# Mutating an antibody Fv against a DUF2188 protein

The antibody covered a surface made of β-strands, their adjoining loops and one side of a helix on the DUF2188 domain-containing protein of *Fibrella aestuarina*. Phenylalanines and aliphatic side chains shared this surface with charged residues, including several lysines. Every structure and binding effect described here was predicted by computation rather than measured.

Target sequence: MRQKVYTVELFSSMQKWGIQLTDSDKRFPFFEFHPTQSEAVRLAREAAAVDQQKGIVARVVVKDEQGGPEQTYTYSLGT

Starting Fv: VH: QVQLQQPGAELVQPGTSVRLSCKASGYSLNTSYMHWVKQRPGQGLEWIGEIHTEIDETNYNEKFKTKATLTVDKSSSTAYMQLSSLTSEDSAVYYCTRPIILNTALKYWGQGTLVTVSA VL: DIQMTQSPASLSASVGETVTITCRASGNIGYDLAWYQQKQGKSPQLLVYNTNDLADGVPSRFSGSESGTQYSLKINSLQPEDFGSYYCQHIDYGSSTFGSGTKLELK

Modelled complex:
């Protein structure tokens, strides 16, 4: 089953929030850096919603400033 | 408004190198990859490679790994591509281009630099 | 690497006609396909991304679709400004491939 995971994580050395994509078995490096967590989360959720509309299960995993779990948004089929 | 500024033309000698510039304005280079694309006269588009300024990553089309070197000067918001060991096959228009956020689709394009390698 | 086979290489059509341009991927690229228009002497312009999402400002007479590894750009009711060259592209992290292009000419 194809799944996409967008991980939002702080890079404290840069003071920016990165978004990493994992698409099933394929991992991408962080390719979007934003000054706020909320902006990174908004963009990741927009991308996940588009994936859901195209029949791809998606999740947005948000980490806190210490790298711990904070929030997960799930974009499943048939919800 | 995002703009990518490239010089219009470069006339160069065979066997030399040239460094092409692409100055970004209206948006930061450090949020995504900058791509470079080659187009010979009357021909199609060829992807050369990409560079991400924040993480200093480069990826090249295998055809161009020894021809092209991609760099960025963050302080001037300028991306560079150096082409080495120039031949007539390198005579082309070279575009810098940048994708939409969280996508690979190339939304923003420079006007292109025509490189002419004199015979 | 993924190869993109674009057809036709050239196409003649009249204003008001509907045309379809096709790209076939050599492997599974999912929805990561874009379409570009390039007018003579100008930079390419993004038309469609994510297979079927129109870029901002692109008229609704353009549409993208897929079936398996085959991707299509459809242009309904051609306008004079639609003549030019069209390219598909698969771009992924670390790699990208353009189709060979389609020149759309006025009949």
């Amino acid at each position: 089953m194809r799944q996409k995971v967008y991980t939002v994580e702080l890079f404290s050395s840069m003071q920016k929030w990165g978004i990493q994509l994992t698409d099933s078995d394929k991992r991408f490096p962080f390719f979007e850096f934003h000054p706020t967590q909320s902006e990174a989360v908004r963009l990741a959720r927009e991308a996940a919603a588009v994936d859901q509309q195209k029949g791809i299960v998606a999740r947005v995993v948000v980490k806190d400033e210490q790298g711990g779990p904070e929030q997960t948004y799930t974009y499943s089929l048939g919800t | 408004q995002v703009q990518l500024q490239q010089p219009g033309a470069e006339l160069v000698q065979p066997g030399t190198s040239v460094r092409l510039s692409c100055k970004a304005s209206g948006y930061s280079l450090n949020t995504s990859y900058m791509h470079w694309v080659k187009q010979r006269p009357g021909q199609g588009l060829e992807w050369i490679g990409e560079i991400h300024t924040e993480i200093d990553e480069t990826n090249y089309n295998e055809k161009f790994k020894t021809k092209a070197t991609l760099t960025v000067d963050k302080s001037s918001s300028t991306a560079y591509m150096q082409l080495s060991s120039l031949t007539s096959e390198d005579s082309a228009v070279y575009y810098c281009t940048r994708p939409i956020i969280l996508n690979t689709a190339l939304k923003y394009w420079g006007q292109g630099t025509l490189v002419t390698v004199s015979a | 690497d993924i190869q993109m086979t674009q057809s036709p290489a050239s196409l003649s059509a009249s204003v008001g006609e509907t045309v379809t341009i096709t790209c076939r991927a050599s492997g599974n690229i999912g929805y990561d396909l874009a379409w570009y228009q390039q007018k003579q002497g100008k930079s390419p312009q993004l038309l469609v991304y994510n297979t079927n999402d129109l870029a901002d400002g692109v008229p609704s007479r353009f549409s993208g679709s897929e079936s398996g590894t085959q991707y299509s750009l459809k242009i309904n009711s051609l306008q004079p400004e639609d003549f030019g060259s069209y390219y598909c592209q698969h771009i992924d992290y670390g790699s990208s491939t353009f189709g060979s292009g389609t020149k759309l000419e006025l009949k």

The prefixes H: and L: mark the antibody's heavy and light chains, each numbered sequentially, and unprefixed residues belong to the target. Each mutant was built from and compared with the template, the best design up to that point.

## H:Ser32→Thr / H:Ile101→Leu / L:Asp53→Asn

In the starting Fv, H:Ser32 grazed Phe31 and Glu32, H:Ile101 rested against Leu43, and L:Asp53 just reached Val50 and Lys54. The mutant was predicted to bind far better and became the template.

H:Thr32 packed against Glu32, H:Leu101 spanned Glu32, His34 and Leu43, and L:Asn53 hydrogen-bonded to Lys54. Elsewhere, H:Thr31 gained a backbone-to-backbone hydrogen bond with Phe33, and L:Asp32 a salt bridge with Lys26. A closer fit along the strand probably helped, although no single mutation could be credited.

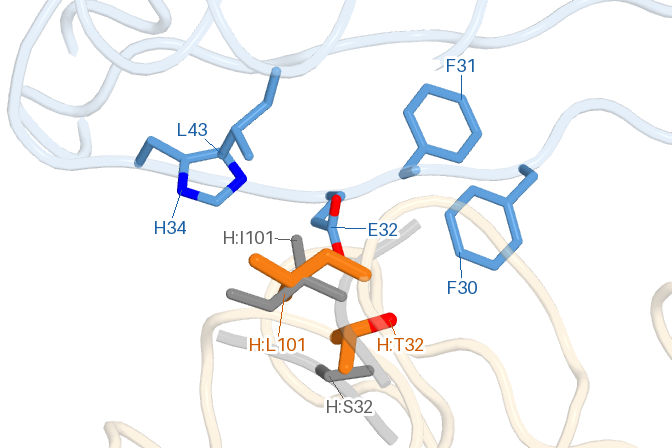
H:Ile101→Leu and H:Ser32→Thr are shown near Glu32, His34 and Leu43, with old side chains gray, new ones orange and target residues blue. Dashes in these pictures mark polar contacts in a single prediction; a bond that most other predictions lack is treated as absent in the text.

## H:Asn103→His

H:Asn103, in the third heavy-chain binding loop (CDR-H3), only brushed Phe30. Histidine was predicted to impair binding greatly. It found no lasting partner, while H:Ile55 lost its packing against Phe31 and L:Asp92 against Lys26. These small changes did not readily explain so large an effect.

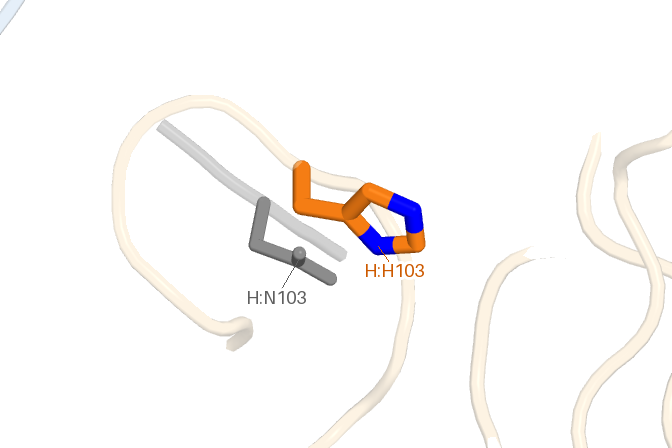
H:Asn103→His is shown with no target residue close enough to draw.

## L:Tyr31→Ile

L:Tyr31, in CDR-L1, hydrogen-bonded to Lys4 and lay against Lys54 and Ile56. The isoleucine mutant was predicted to bind far worse. Of these partners only Lys54 remained, and the L:Asp32 salt bridge to Lys26 and the L:Asn50 backbone bond to Lys54 also disappeared. The shorter, branched side chain probably could not span the same surface.

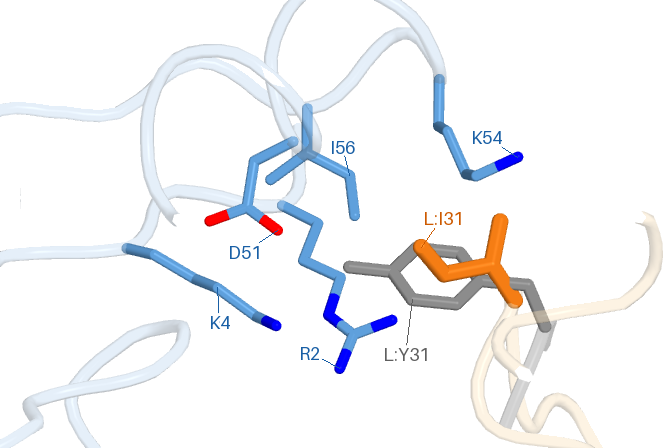
L:Tyr31→Ile is shown beside Lys4, Lys54 and Ile56.

## L:Tyr31→Glu / L:Asp32→Glu

This mutant replaced the same tyrosine along with L:Asp32, which formed salt bridges with Arg2 and Lys26. Together the mutations were predicted to impair binding severely.

L:Glu31 paired with Arg2 and Lys4 but gave up the packing against Lys54 and Ile56. L:Glu32 kept both salt bridges but lay near the negatively charged Asp23. Lost packing and charge repulsion may have outweighed the added ion pairs.

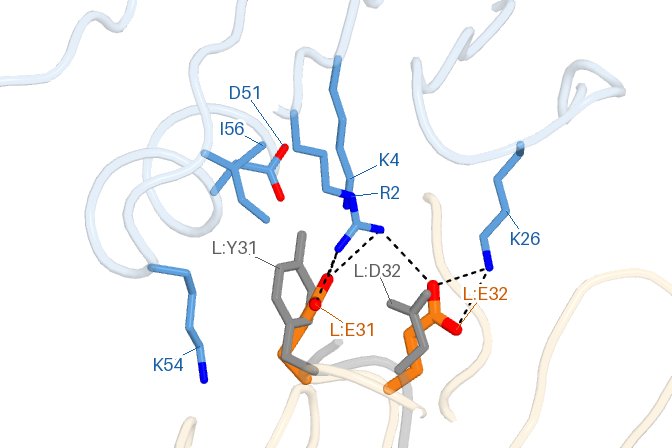
L:Tyr31→Glu / L:Asp32→Glu is shown with Arg2, Lys4, Lys26 and Lys54.

## H:Tyr33→His / L:Asn53→Ser / L:Asp92→Arg

H:Tyr33 packed against Phe30 and hydrogen-bonded to the Phe31 backbone, L:Asn53 bonded to Lys54, and L:Asp92 formed a salt bridge with Lys26. The mutant was predicted to bind far worse and could not be placed reliably on the target. A positive charge facing Lys26 was one plausible cause, but the mutations were not separated.

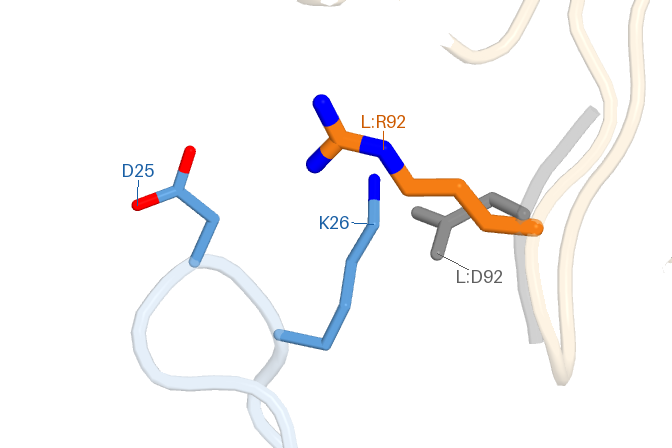
L:Asp92→Arg is overlaid on the template's pose near Asp25 and Lys26.

## H:His52→Trp / H:Ile55→Met

Both original CDR-H2 residues lay against Phe31 and Phe33, and H:His52 also hydrogen-bonded to the Phe31 backbone. Replacing them was predicted to impair binding greatly. No dependable binding geometry emerged, so crowding by the larger tryptophan remained a conjecture.

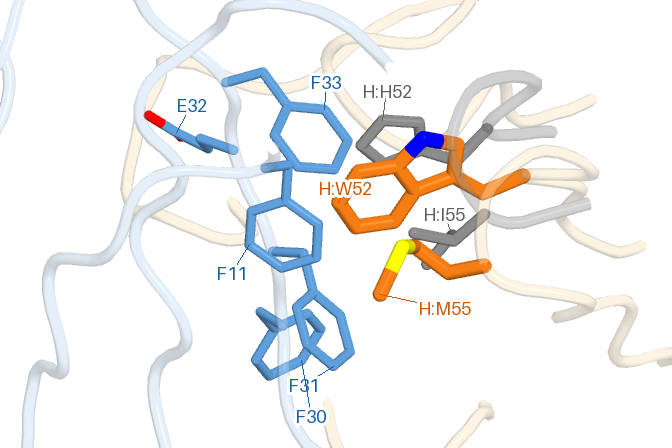
H:His52→Trp / H:Ile55→Met is shown with Phe11, Phe31 and Phe33.

## H:Leu101→Arg / H:Leu102→His

H:Leu101 touched Glu32, His34 and Leu43. H:Leu102 sat among Ile19, Phe30, Glu32, Leu43 and Ala47, where strands met helix, with its backbone bonded to Glu32. The mutant was predicted to bind much worse.

H:Arg101 packed against Leu43 and bonded to its backbone. H:His102 kept the bond to Glu32 but packed only against Tyr6 and Ala47, and several light-chain contacts vanished. Polar side chains probably suited this largely hydrophobic patch poorly.

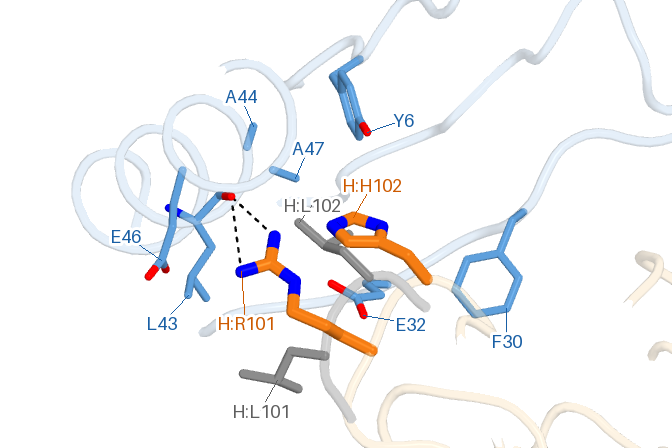
H:Leu101→Arg / H:Leu102→His is shown among Tyr6, Glu32, Leu43 and Ala47.

## H:Leu102→Phe / L:Asn53→Asp

Here H:Leu102 became aromatic within the same patch, while L:Asn53, hydrogen-bonded to Lys54, reverted to aspartate. The pair was predicted to impair binding sharply.

H:Phe102 retained the leucine's contacts and added Tyr6, and L:Asp53 formed a salt bridge with Lys54, although H:His52 lost its packing against Phe31. The contacts offered no clear explanation, and either mutation could have been responsible.

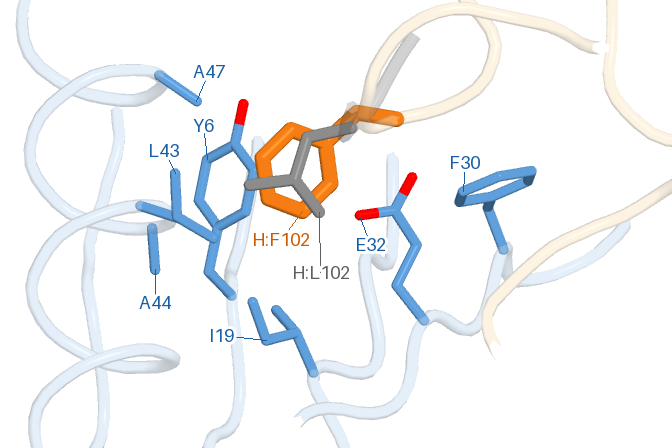
H:Leu102→Phe is shown among Tyr6, Ile19, Phe30 and Leu43.

## L:Asn52→Asp

L:Asn52, in CDR-L2, hydrogen-bonded to Lys54 on the helix. The aspartate mutant was predicted to bind about as well, and the template was retained. The hydrogen bond became a salt bridge, whose attraction may have been offset by the cost of stripping water from the charges.

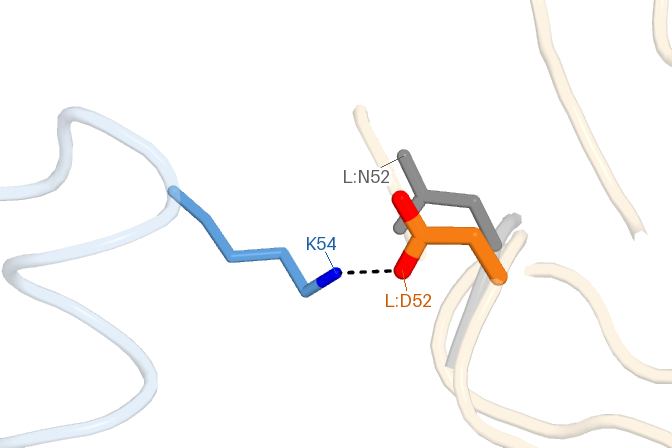
L:Asn52→Asp is shown beside Lys54.

## H:Tyr33→Leu

H:Tyr33, which touched Phe30 and bonded to the Phe31 backbone, was now mutated alone. Leucine was predicted to impair binding greatly.

It preserved the Phe30 contact but lost the hydrogen bond. Neighboring contacts rearranged: the backbone bond with Phe33 passed from H:Thr31 to H:Asn30, and H:His52 and H:Ile55 lost some packing. The tyrosine probably helped hold CDR-H1 in register with the strand.

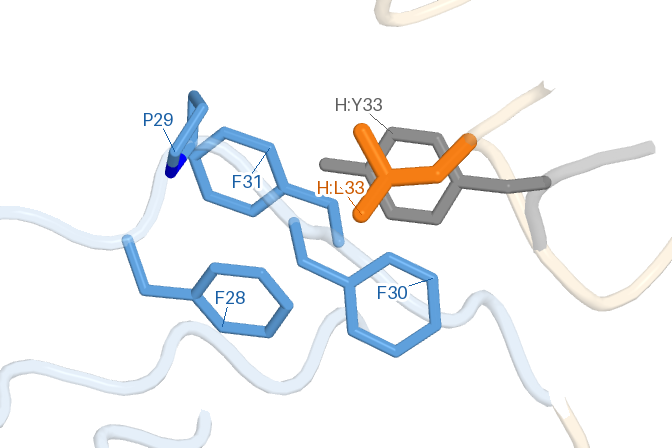
H:Tyr33→Leu is shown near Phe28, Phe30 and Phe31.

## L:Tyr93→Thr

L:Tyr93, in CDR-L3, lay across Leu21, Lys26 and Phe30. With threonine there, the Fv was predicted to bind far worse, and its position on the target became uncertain. The small side chain presumably could not replace the ring's broad contact.

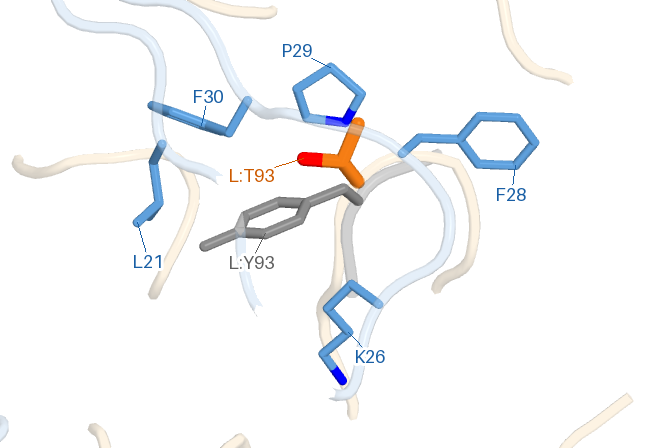
L:Tyr93→Thr is overlaid on the template's pose near Leu21, Lys26 and Phe30.

## H:Asn30→Thr

H:Asn30, in CDR-H1, made only glancing contact with Lys16 and Phe33. Threonine was predicted to improve binding, and this mutant became the template.

H:Thr30 packed against Glu32 and His34 and hydrogen-bonded to His34. H:Leu29 now reached Pro35, H:Glu54 reached Lys16 and H:Ile55 reached Met14, although L:Tyr31 lost its bond to Lys4. The gain probably reflected closer seating of the heavy-chain loops.

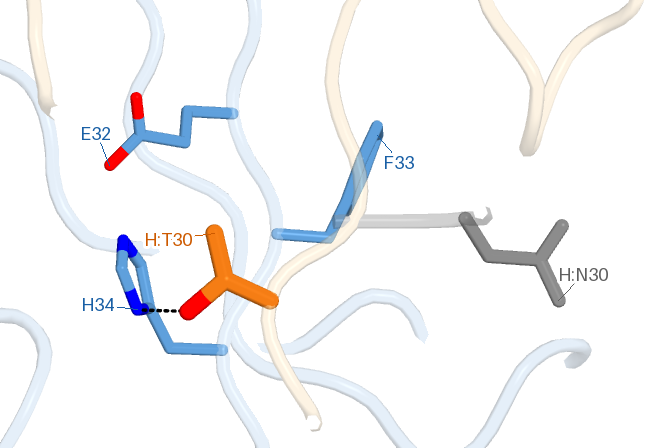
H:Asn30→Thr is shown near Glu32, Phe33 and His34, with the earlier Fv overlaid on the mutant's pose.

## H:Thr31→His / L:Asp32→Thr / L:Tyr93→Pro

H:Thr31 shared a backbone hydrogen bond with Phe33, L:Asp32 paired with Arg2 and Lys26, and L:Tyr93 covered Leu21, Asp23, Lys26, Phe28 and Phe30. The mutant was predicted to bind far worse and yielded no trustworthy model of the complex. Losing both the charge and the aromatic ring may have contributed.

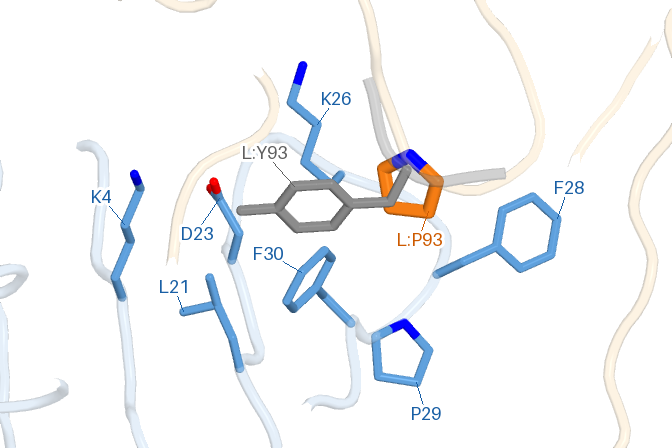
L:Tyr93→Pro is overlaid on the template's pose near Leu21, Lys26, Phe28 and Phe30.

## H:Asn103→His

In the template carrying H:Thr30, H:Asn103 still only skimmed Phe30. Histidine was again predicted to impair binding greatly. It made no persistent contact, and L:Tyr93 lost its packing against Asp23. The repeated result suggested an effect on loop shape that the contacts did not reveal.

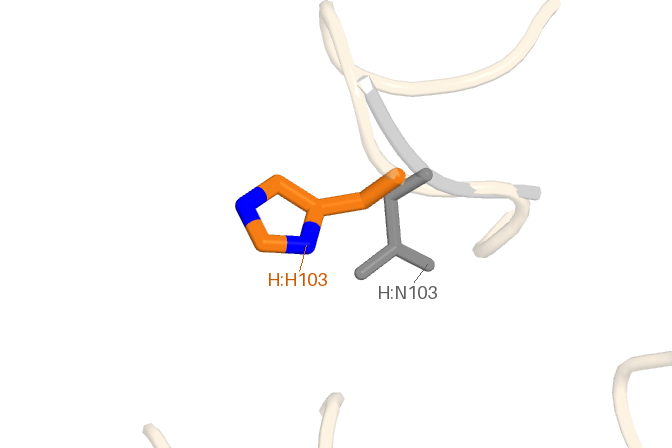
H:Asn103→His is shown without target residues, none being near enough to draw.

## L:Tyr31→Phe / L:Asp32→Asn / L:Tyr93→Asn

L:Tyr31 rested against Lys54, L:Asp32 bridged Arg2 and Lys26, and L:Tyr93 covered the patch around Phe28. This mutant was predicted to bind much worse, with no reliable placement on the target. The result fitted the earlier losses of L:Tyr93, although the other mutations could also have mattered.

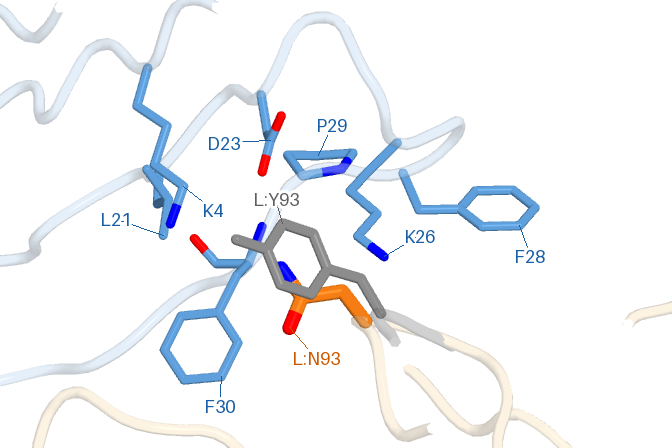
L:Tyr93→Asn is overlaid on the template's pose near Leu21, Lys26, Phe28 and Phe30.

## H:Ile55→Val / H:Asn103→Glu / L:Asp92→Asn

H:Ile55 touched Met14, Phe31 and Phe33, H:Asn103 grazed Phe30, and L:Asp92 formed a salt bridge with Lys26. The combination was predicted to impair binding severely.

H:Val55 no longer reached Met14, H:Glu103 still only grazed Phe30, and L:Asn92 scarcely met Lys26. H:Thr30 also traded its bond with His34 for one with Lys16. The lost salt bridge and reduced packing were plausible causes, as was a disturbance of CDR-H3.

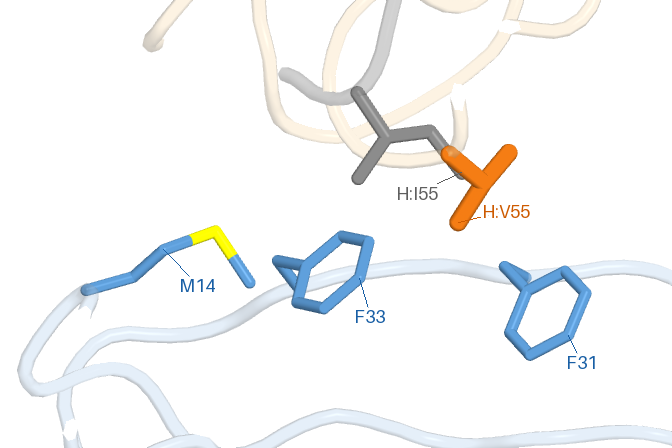
H:Ile55→Val is shown with Met14, Phe31 and Phe33.

## H:Leu29→Ile / L:Ile91→Gly

H:Leu29 lay against Pro35, and the backbone of L:Ile91 hydrogen-bonded to Lys26. The mutant was predicted to bind better and became the template.

Neither contact survived: H:Ile29 had no stable partner, and L:Gly91 merely brushed Lys26. H:Thr30 left Glu32 and His34 to bond with Lys16, while H:Thr32 regained packing against Glu32 and H:Leu101 against His34. Similar shifts had occurred in the preceding mutant, so the contacts did not explain the gain.

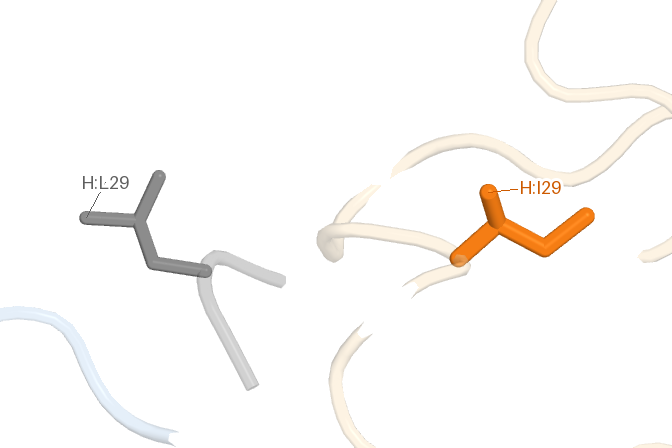
H:Leu29→Ile is shown with the earlier Fv overlaid on the mutant's pose and no target residue near enough to draw.

## The resulting Fv and its interface

The best design carried H:Leu29→Ile / H:Asn30→Thr / H:Ser32→Thr / H:Ile101→Leu / L:Asp53→Asn / L:Ile91→Gly. It was predicted to bind far better than the starting Fv, with a confidently modeled interface.

Final Fv: VH: QVQLQQPGAELVQPGTSVRLSCKASGYSITTTYMHWVKQRPGQGLEWIGEIHTEIDETNYNEKFKTKATLTVDKSSSTAYMQLSSLTSEDSAVYYCTRPILLNTALKYWGQGTLVTVSA VL: DIQMTQSPASLSASVGETVTITCRASGNIGYDLAWYQQKQGKSPQLLVYNTNNLADGVPSRFSGSESGTQYSLKINSLQPEDFGSYYCQHGDYGSSTFGSGTKLELK

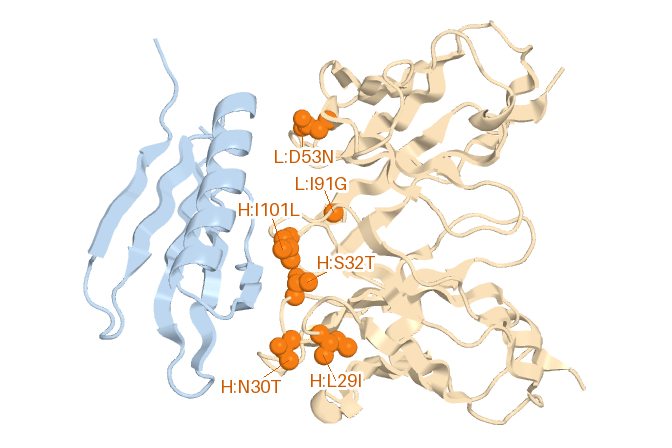
The whole complex is shown with the target pale blue, the Fv pale orange and side chains differing from the start as orange spheres.

The predictions favored leucines at H:101 and H:102 against the patch around Leu43. Along the strand bearing Phe31 and Phe33, they favored H:Tyr33 and H:His52, whose side chains both packed and hydrogen-bonded, supported by hydrophobic H:Ile55, the H:Thr31 backbone and threonines at H:30 and H:32. On the light chain, they favored tyrosines at L:31 and L:93 for broad packing, aspartates at L:32 and L:92 facing Lys26, and hydrogen-bond acceptors near Lys54, where asparagine and aspartate served about equally at L:52.

They disfavored smaller, nonaromatic replacements for the interface tyrosines, and histidine in place of H:Asn103 despite its scant contact. Combined mutants also argued, less directly, against polar or bulkier residues at H:101 and H:102, tryptophan at H:52, and removing the negative charges near Lys26. Additional salt bridges did not by themselves improve predicted binding.